# Substitutions in a minibinder against NADH:ubiquinone oxidoreductase

The target is NADH:ubiquinone oxidoreductase from Hyphomicrobiales, possibly a single domain of it.

Target sequence: MIKAAPAAEPAASAVAESKPQLLTAARGGKGDDLELIWGVGPKLGRMLNEMGVWHFDQVAAWTPAELAWVDARLTGFKGRAVRDDWISQAKKLATGWRPESKLGDKPAN

Starting binder sequence: SLYNYSEEERERILRDILRENIRRGRIRVDEFESARDFERFLLRNFSEIVSPEIRREHAHMDEEELIDELIYQFREVVQEYRRRQ

In silico complex, binder last:
Amino acid sequence: MIKAAPAAEPAASAVAESKPQLLTAARGGKGDDLELIWGVGPKLGRMLNEMGVWHFDQVAAWTPAELAWVDARLTGFKGRAVRDDWISQAKKLATGWRPESKLGDKPAN
Amino acid sequence: SLYNYSEEERERILRDILRENIRRGRIRVDEFESARDFERFLLRNFSEIVSPEIRREHAHMDEEELIDELIYQFREVVQEYRRRQ
Repeated sequence: MIKAAPAAEPAASAVAESKPQLLTAARGGKGDDLELIWGVGPKLGRMLNEMGVWHFDQVAAWTPAELAWVDARLTGFKGRAVRDDWISQAKKLATGWRPESKLGDKPAN
Repeated sequence: SLYNYSEEERERILRDILRENIRRGRIRVDEFESARDFERFLLRNFSEIVSPEIRREHAHMDEEELIDELIYQFREVVQEYRRRQ
């Protein structure tokens, strides 16, 4: 009862944060190519893997509070996940759809 | 170094560097199939793409962060070129 706060991390920003489900290792030993998400480069991809994000379906399942939790921890890249709408992109990628170019397709407005 | 530019201004500067290198033929947009392909190109050509002055203006970023930013801005520039097709 003592830990009534929904997020373990401070919510000093304007948006409440909630820690998403994270994985200590990729399922089946092989992560998805997160760089297919528009706005995710090699450094960002490694940061996501290091925190426990390996698969499109993890990103696709994020709530806004979970997105905020992750975004706050993307040192050097804050705000990008929202601006590029990673959740919508990941939902499409999680279906098995792939862009024609591995540079990705810019999300529609 | 001085980094009193806004985030948007820093992004514009990086896009302009990329556009200039495309205009001069050092970067060929259609040669890169992935972010990883462009990363490899940047690692091999960093000093030719990023002048010492630009590197100092972005001293608040380590090299990996700056490479990711250049890849991000490259994706934006590629979309502009595709829209003109």

All structures and effects on binding described here are computational predictions, not laboratory measurements.

## The binder's loop and third helix

The first variant is E33→M, in a binder loop where the glutamate only grazes the target's S101, K102 and L103. Predicted binding is essentially unchanged. Methionine still brushes K102 and L103, so this peripheral position probably depends little on its charge. The starting design remains the best design so far.

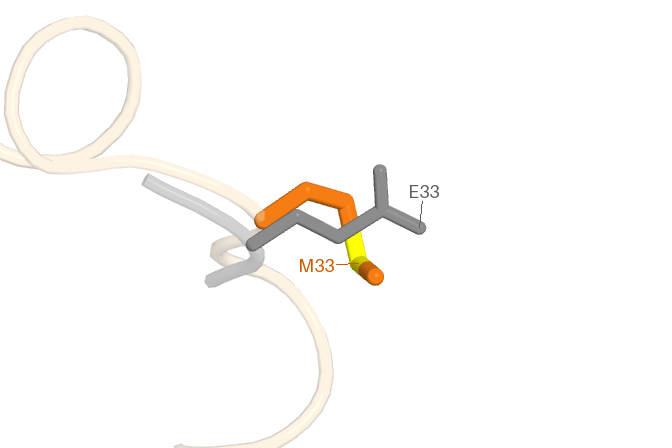
Close-up of E33→M, with the old side chain gray and the new one orange; target residues, blue in these views, are too distant to be drawn here. The close-ups each come from a single predicted structure, whose polar contacts are dashed; some don't hold up in repeat predictions, and the text doesn't count them.

H58→N changes a residue in the binder's third helix that has no steady contact with the target. Again, predicted binding stays about the same. Asparagine finds no partner either, and although the binder's Y72 loses a hydrogen bond to the target's R83, the loss has no evident cost. H58 stays.

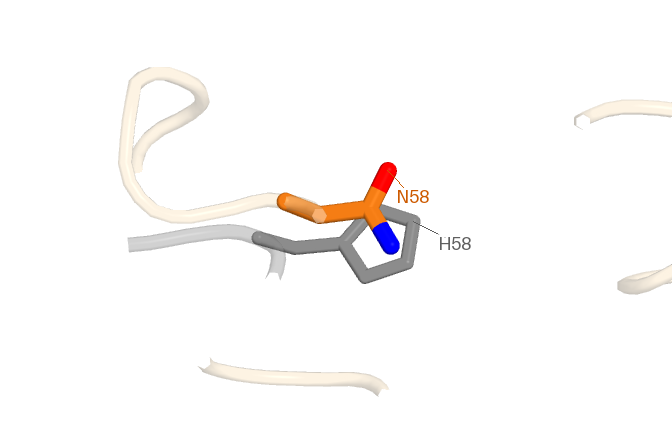
Close-up of H58→N, with no target residue near enough to draw.

## The face of helix 4

E64→Q + D68→S + Y72→Q + R75→Y alters successive turns of the binder's fourth helix. E64 forms salt bridges with the target's K43 and R46. D68 sits against target G41, P42, K43 and F77 and hydrogen-bonds to the backbone of K43 and L44. Y72 lies on target G39 and D84 and hydrogen-bonds to R83 and D84, while R75 binds the backbone of target E35, V40 and L103 and rests on W38 and L103.

Predicted binding is greatly reduced, and no reliable bound arrangement emerges. Charged side chains suit exposed backbone groups, carboxylates accepting hydrogen bonds from amides and arginine donating them to carbonyls. Removing both kinds plausibly undoes the interface, though no single substitution can be blamed.

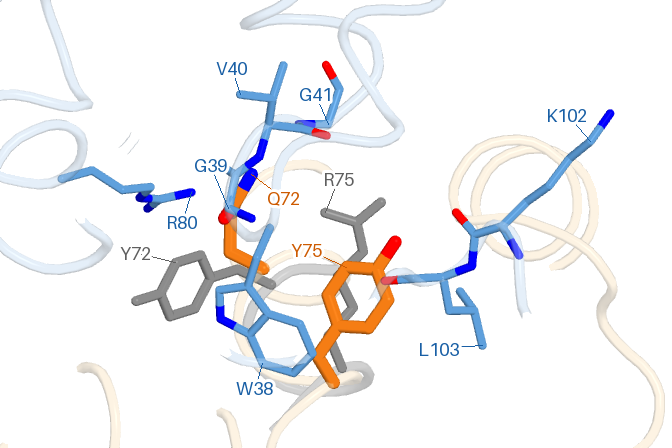
R75→Y and Y72→Q, overlaid on the earlier design's pose, with target W38, G39, V40, R80 and L103.

The next variant is E64→Q + D68→L + E76→Y + R82→Q. Besides the binder's E64 and D68, it replaces E76, which lies against the target's W38 and pairs with K106, and R82, which hydrogen-bonds to target S101. The result is a large reduction in predicted binding, with no dependable placement on the target. Leucine cannot accept backbone hydrogen bonds, and the salt bridges from positions 64 and 76 are no longer possible. Any of these losses could contribute.

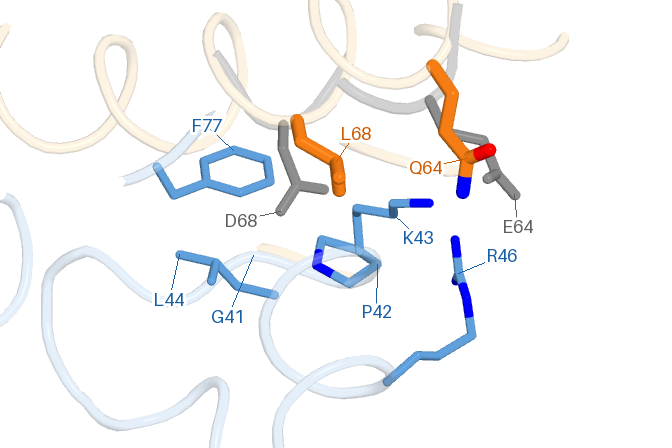
D68→L and E64→Q, overlaid on the earlier design's pose, near target G41, P42, K43, L44, R46 and F77.

## Around the target's L103 and W38

A35→L enlarges a residue in the binder's second helix that makes only glancing contact with target E35, K102 and L103. Predicted binding is sharply reduced. The leucine packs against L103, as the binder's F74 now does, but R75 loses its hydrogen bond to the L103 backbone, and the binder's E39 comes close to the like-charged target E35. The extra bulk probably shifts the fit, at a cost that added hydrophobic contact does not repay.

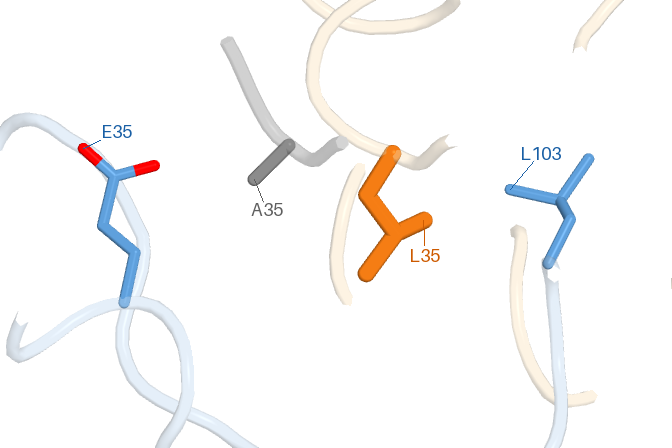
A35→L beside the target's E35 and L103.

E33→H + Y72→N + E76→F + Q79→Y combines the peripheral loop position with changes along helix 4. The binder's Y72 reaches target G39, R83 and D84, while E76 and Q79 both rest on W38 and K106. This combination reduces predicted binding.

H33 stays marginal, and N72 hydrogen-bonds to the G39 backbone but no longer reaches R83 or D84. F76 keeps the W38 contact without the K106 salt bridge, and Y79 touches both residues. Elsewhere, binder E65 and F74 gain contact with target K43 and L103, respectively. The lost polar interactions are a likely cause, although the substitutions cannot be separated.

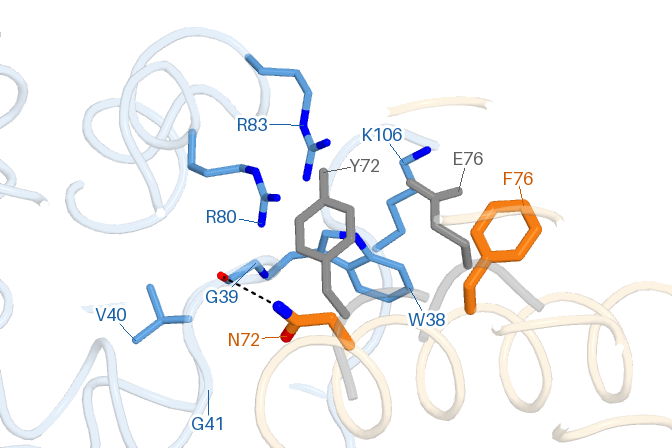
Y72→N and E76→F among target W38, G39, R80, R83 and K106.

## Near the target's F77

In F32→L + S34→T + D62→W + E65→A, the original binder residues have modest contacts. F32 skims target L103, S34 rests on K102, D62 grazes K43, and E65 lies against F77. Predicted binding is greatly reduced, and the binder has no convincing docked position. Such light contacts do not readily explain this; lost acidity near the target's K43 or altered binder loop shapes are possibilities.

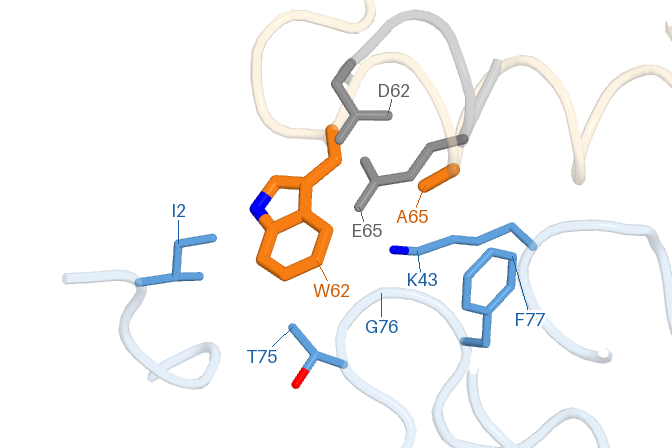
E65→A and D62→W with target K43, T75, G76 and F77.

E65→K reverses the charge of the binder residue lying against target F77. Predicted binding is reduced. Lysine keeps that contact and adds one with G76, so missing packing is not the explanation. A positive charge may be unwelcome on a target surface that already carries K43, R46 and R80.

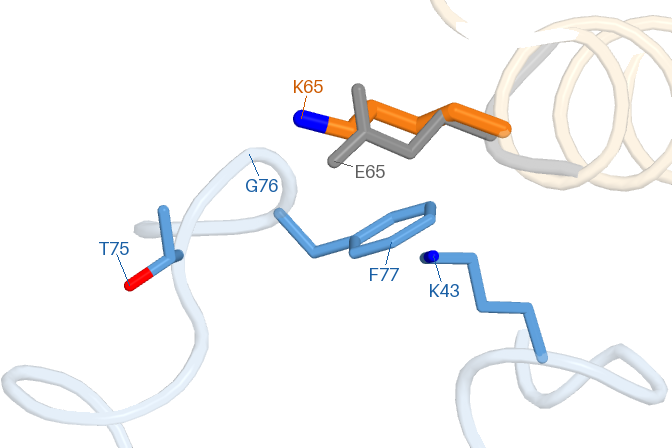
E65→K near target K43, T75, G76 and F77.

E64→D + E65→R + Y72→N + E76→Q changes the binder's partners for target K43 and R46, for F77, for R83 and D84, and for K106, respectively. A large reduction in predicted binding follows, with no trustworthy model of the complex. Arginine at 65 repeats the charge reversal, asparagine at 72 again shortens the reach, and glutamine at 76 cannot form a salt bridge. These effects may add up, but their shares are unknown.

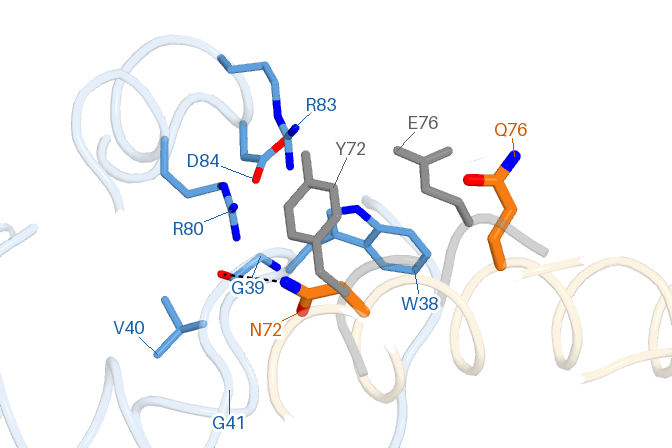
Y72→N and E76→Q with target W38, G39, R80, R83 and D84.

## Helix 2

R36→Y replaces the binder arginine that forms a salt bridge with the target's E35. With tyrosine here, predicted binding is reduced. The ring makes no steady contact with the target, which suggests that the charge pair is useful and that aromatic bulk offers nothing in its place.

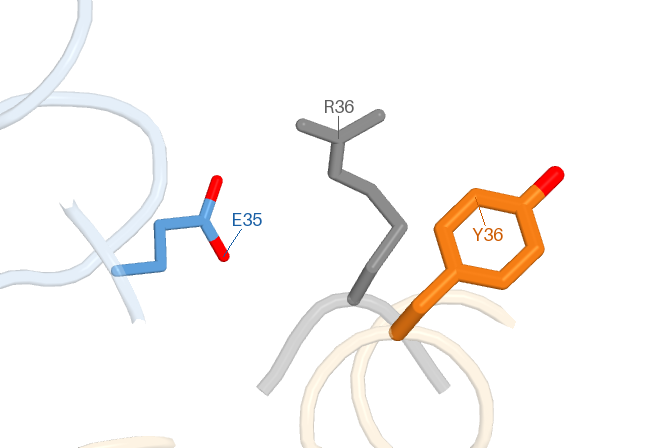
R36→Y and the target's E35.

L43→K changes a binder leucine that has no consistent target contact. Predicted binding is improved, and this variant becomes the best design so far. The binder's new K43 lies near the target's R46, a like charge, so the contacts do not explain the gain. An indirect effect on how helix 2 sits is possible. The following variants all carry this lysine.

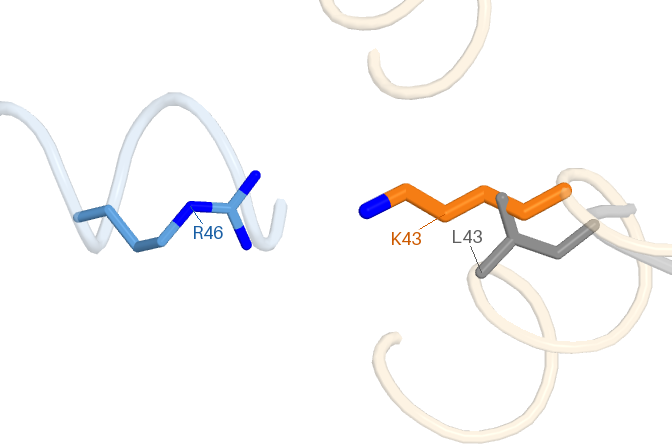
The binder's L43→K near the target's R46.

## The start of helix 4

E65→Q removes the charge from the binder side chain resting on target F77 while preserving its size. Predicted binding is about the same, and the substitution is not kept. Glutamine maintains the F77 contact. Taken with the lysine variant, this suggests that position 65 needs no negative charge but tolerates a positive one poorly.

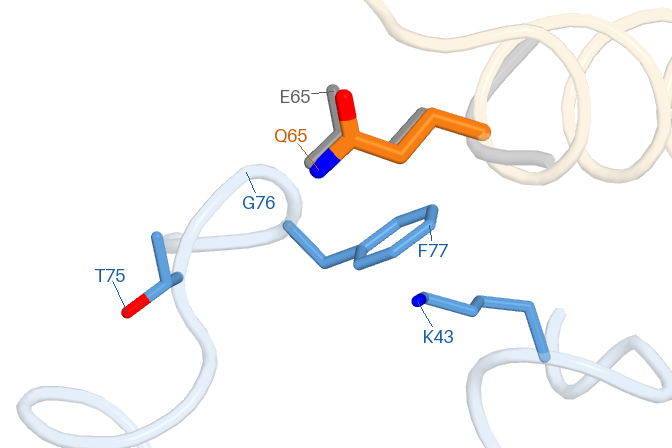
E65→Q near target K43, T75, G76 and F77.

E64→D shortens the binder acid that pairs with the target's K43 and R46. There is no appreciable change in predicted binding. Aspartate still lies against target K43 and pairs with R46, while the binder's D62 takes over the salt bridge to K43. That handover probably offsets the shorter reach. The best design so far retains E64.

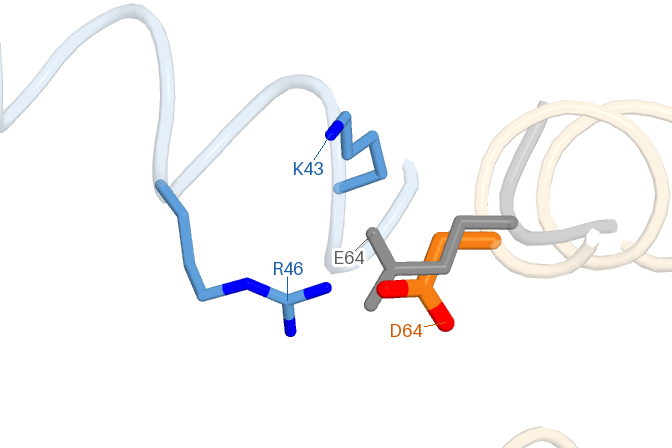
E64→D with the target's K43 and R46.

R36→Y + E64→A + D68→N + E69→Y neutralizes several binder charges. R36 pairs with target E35 and now also rests on P42, close to R46. E64 pairs with target K43 and R46, D68 binds the backbone of K43 and L44, and E69 pairs with R80. Predicted binding is heavily reduced, leaving the binder's placement uncertain. R36→Y is already unfavorable alone, and removing the acids that face this basic surface probably compounds the loss.

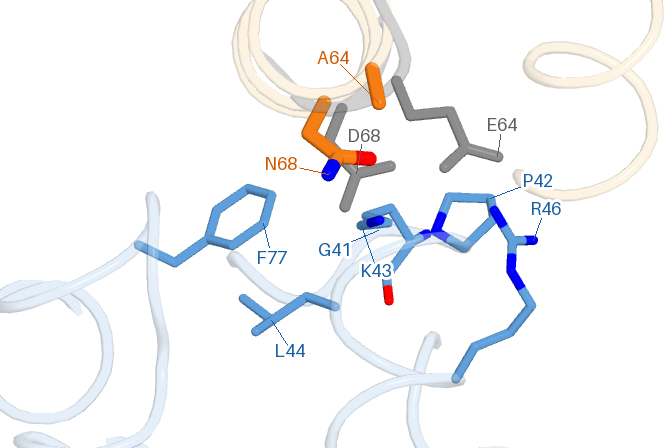
D68→N and E64→A, overlaid on the earlier design's pose, near target G41, P42, K43, L44, R46 and F77.

## The binder's N-terminal region

E11→K reverses a charge in the binder's first helix, where glutamate forms a salt bridge with target R83. This single substitution greatly reduces predicted binding. The lysine sits near R83, apparently turning attraction into repulsion. The similar proximity at binder position 43 accompanies an improvement, so the difference may be that an established salt bridge is also lost here.

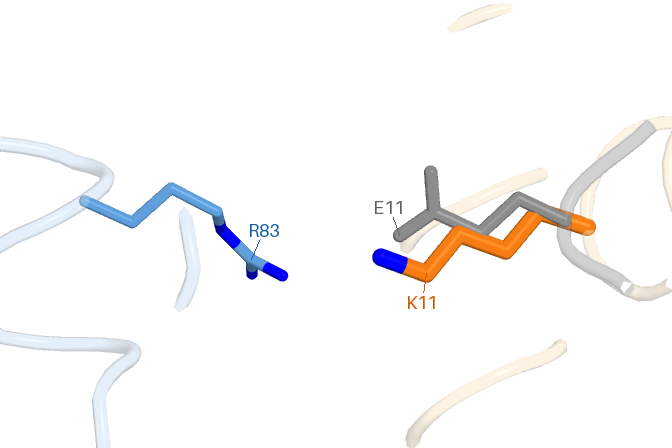
E11→K beside the target's R83.

S6→T adds a methyl group to a binder loop residue with no steady target contact. Predicted binding is effectively unchanged. Threonine also stays clear of the target, and the binder's R10 approaches the like-charged target R80 without an apparent penalty. S6 is retained.

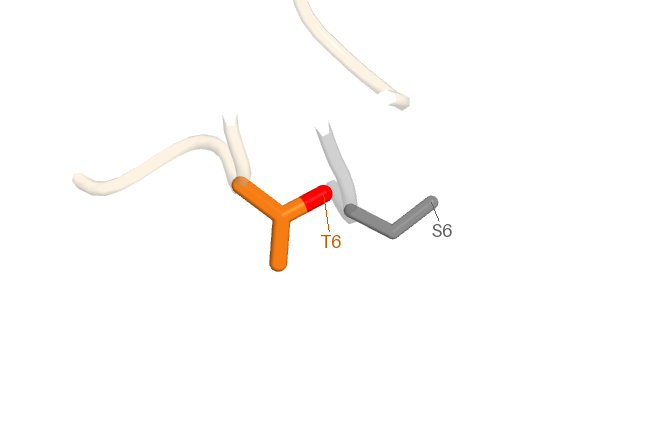
Close-up of S6→T, with no target residue near enough to draw.

## Along helix 4 and its neighbors

A59→S + E64→D + E65→Q + F74→Y makes conservative changes to the binder. A59 has no steady target contact, E64 pairs with target K43 and R46, E65 rests on F77, and F74 just reaches L103. Together they improve predicted binding, and all are carried into the new best design so far.

S59 stays off the interface, D64 and D62 share target R46 and K43 as in the single variant, and Q65 keeps F77. Y74 now packs against L103, while the binder's R75 gives up its packing there and a hydrogen bond to the target's I37 backbone. Since E64→D and E65→Q are each neutral alone, the gain may come from Y74, S59 or the combination; no variant settles which.

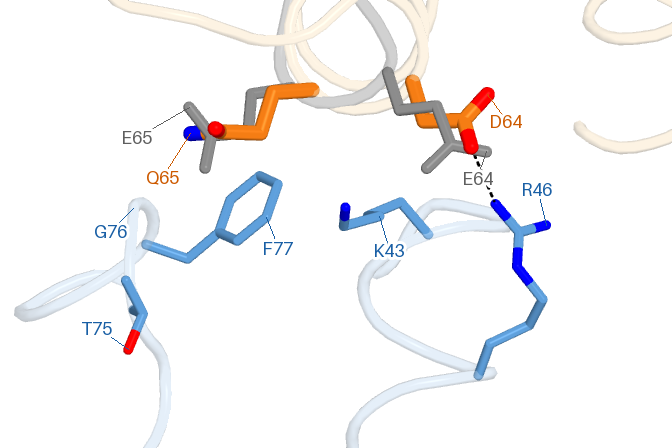
E65→Q and E64→D with target K43, R46, T75, G76 and F77.

R36→I + Y72→W + R75→H + E76→F replaces the binder's salt bridges to target E35 and K106, the tyrosine spanning W38, G39, R83 and D84, and the arginine holding the backbone of E35, V40 and L103. Predicted binding is greatly reduced, and no credible bound arrangement is found. Histidine lacks arginine's reach, tryptophan lacks tyrosine's hydroxyl, and isoleucine and phenylalanine are uncharged. The loss of polar interactions is a plausible collective cause, and none of these substitutions is kept.

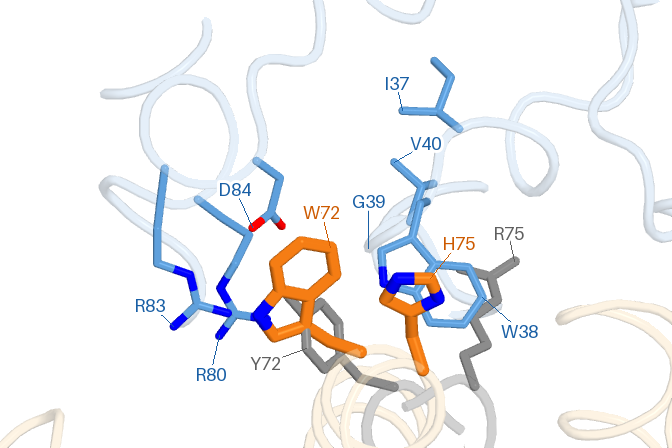
Y72→W and R75→H, overlaid on the earlier design's pose, with target I37, W38, G39, V40, R83 and D84.

## What the predictions favor

The best design overall carries L43→K + A59→S + E64→D + E65→Q + F74→Y. Its predicted binding is greatly improved over the start, and its interface is modelled with confidence.

Final binder sequence: SLYNYSEEERERILRDILRENIRRGRIRVDEFESARDFERFLKRNFSEIVSPEIRREHSHMDEDQLIDELIYQYREVVQEYRRRQ

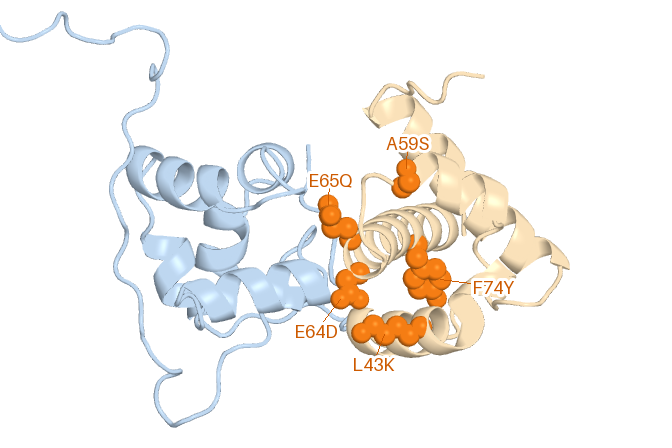
The final complex, with the target pale blue, the binder pale orange and side chains that differ from the start shown as orange spheres.

The predictions favor a binder whose fourth helix carries the interface, with D68 accepting hydrogen bonds from the backbone of target K43 and L44, Y72 reaching R83 and D84, and R75 binding the backbone of E35, V40 and L103. Every variant replacing one of these fares worse, although each also contains other substitutions.

Around this center, the models favor complementary charges. Binder acids at 7 and 11 face target R83, at 62 face K43, at 39 and 64 face R46, at 69 face R80, and at 76 face K106, while binder R36 pairs with target E35. Single substitutions directly support E11 and R36, and either acid serves at 64. Packing completes the modelled fit, with binder I71 on target P42, Y74 and V78 on L103, Q79 on W38, and glutamate or glutamine at 65 on F77. Lysine is favored over leucine at binder position 43, for reasons the contacts leave open.

The predictions argue against positive charge at binder positions 11 and 65, against enlarging A35 to leucine, and against trading salt bridges and backbone hydrogen bonds for hydrophobic or aromatic bulk.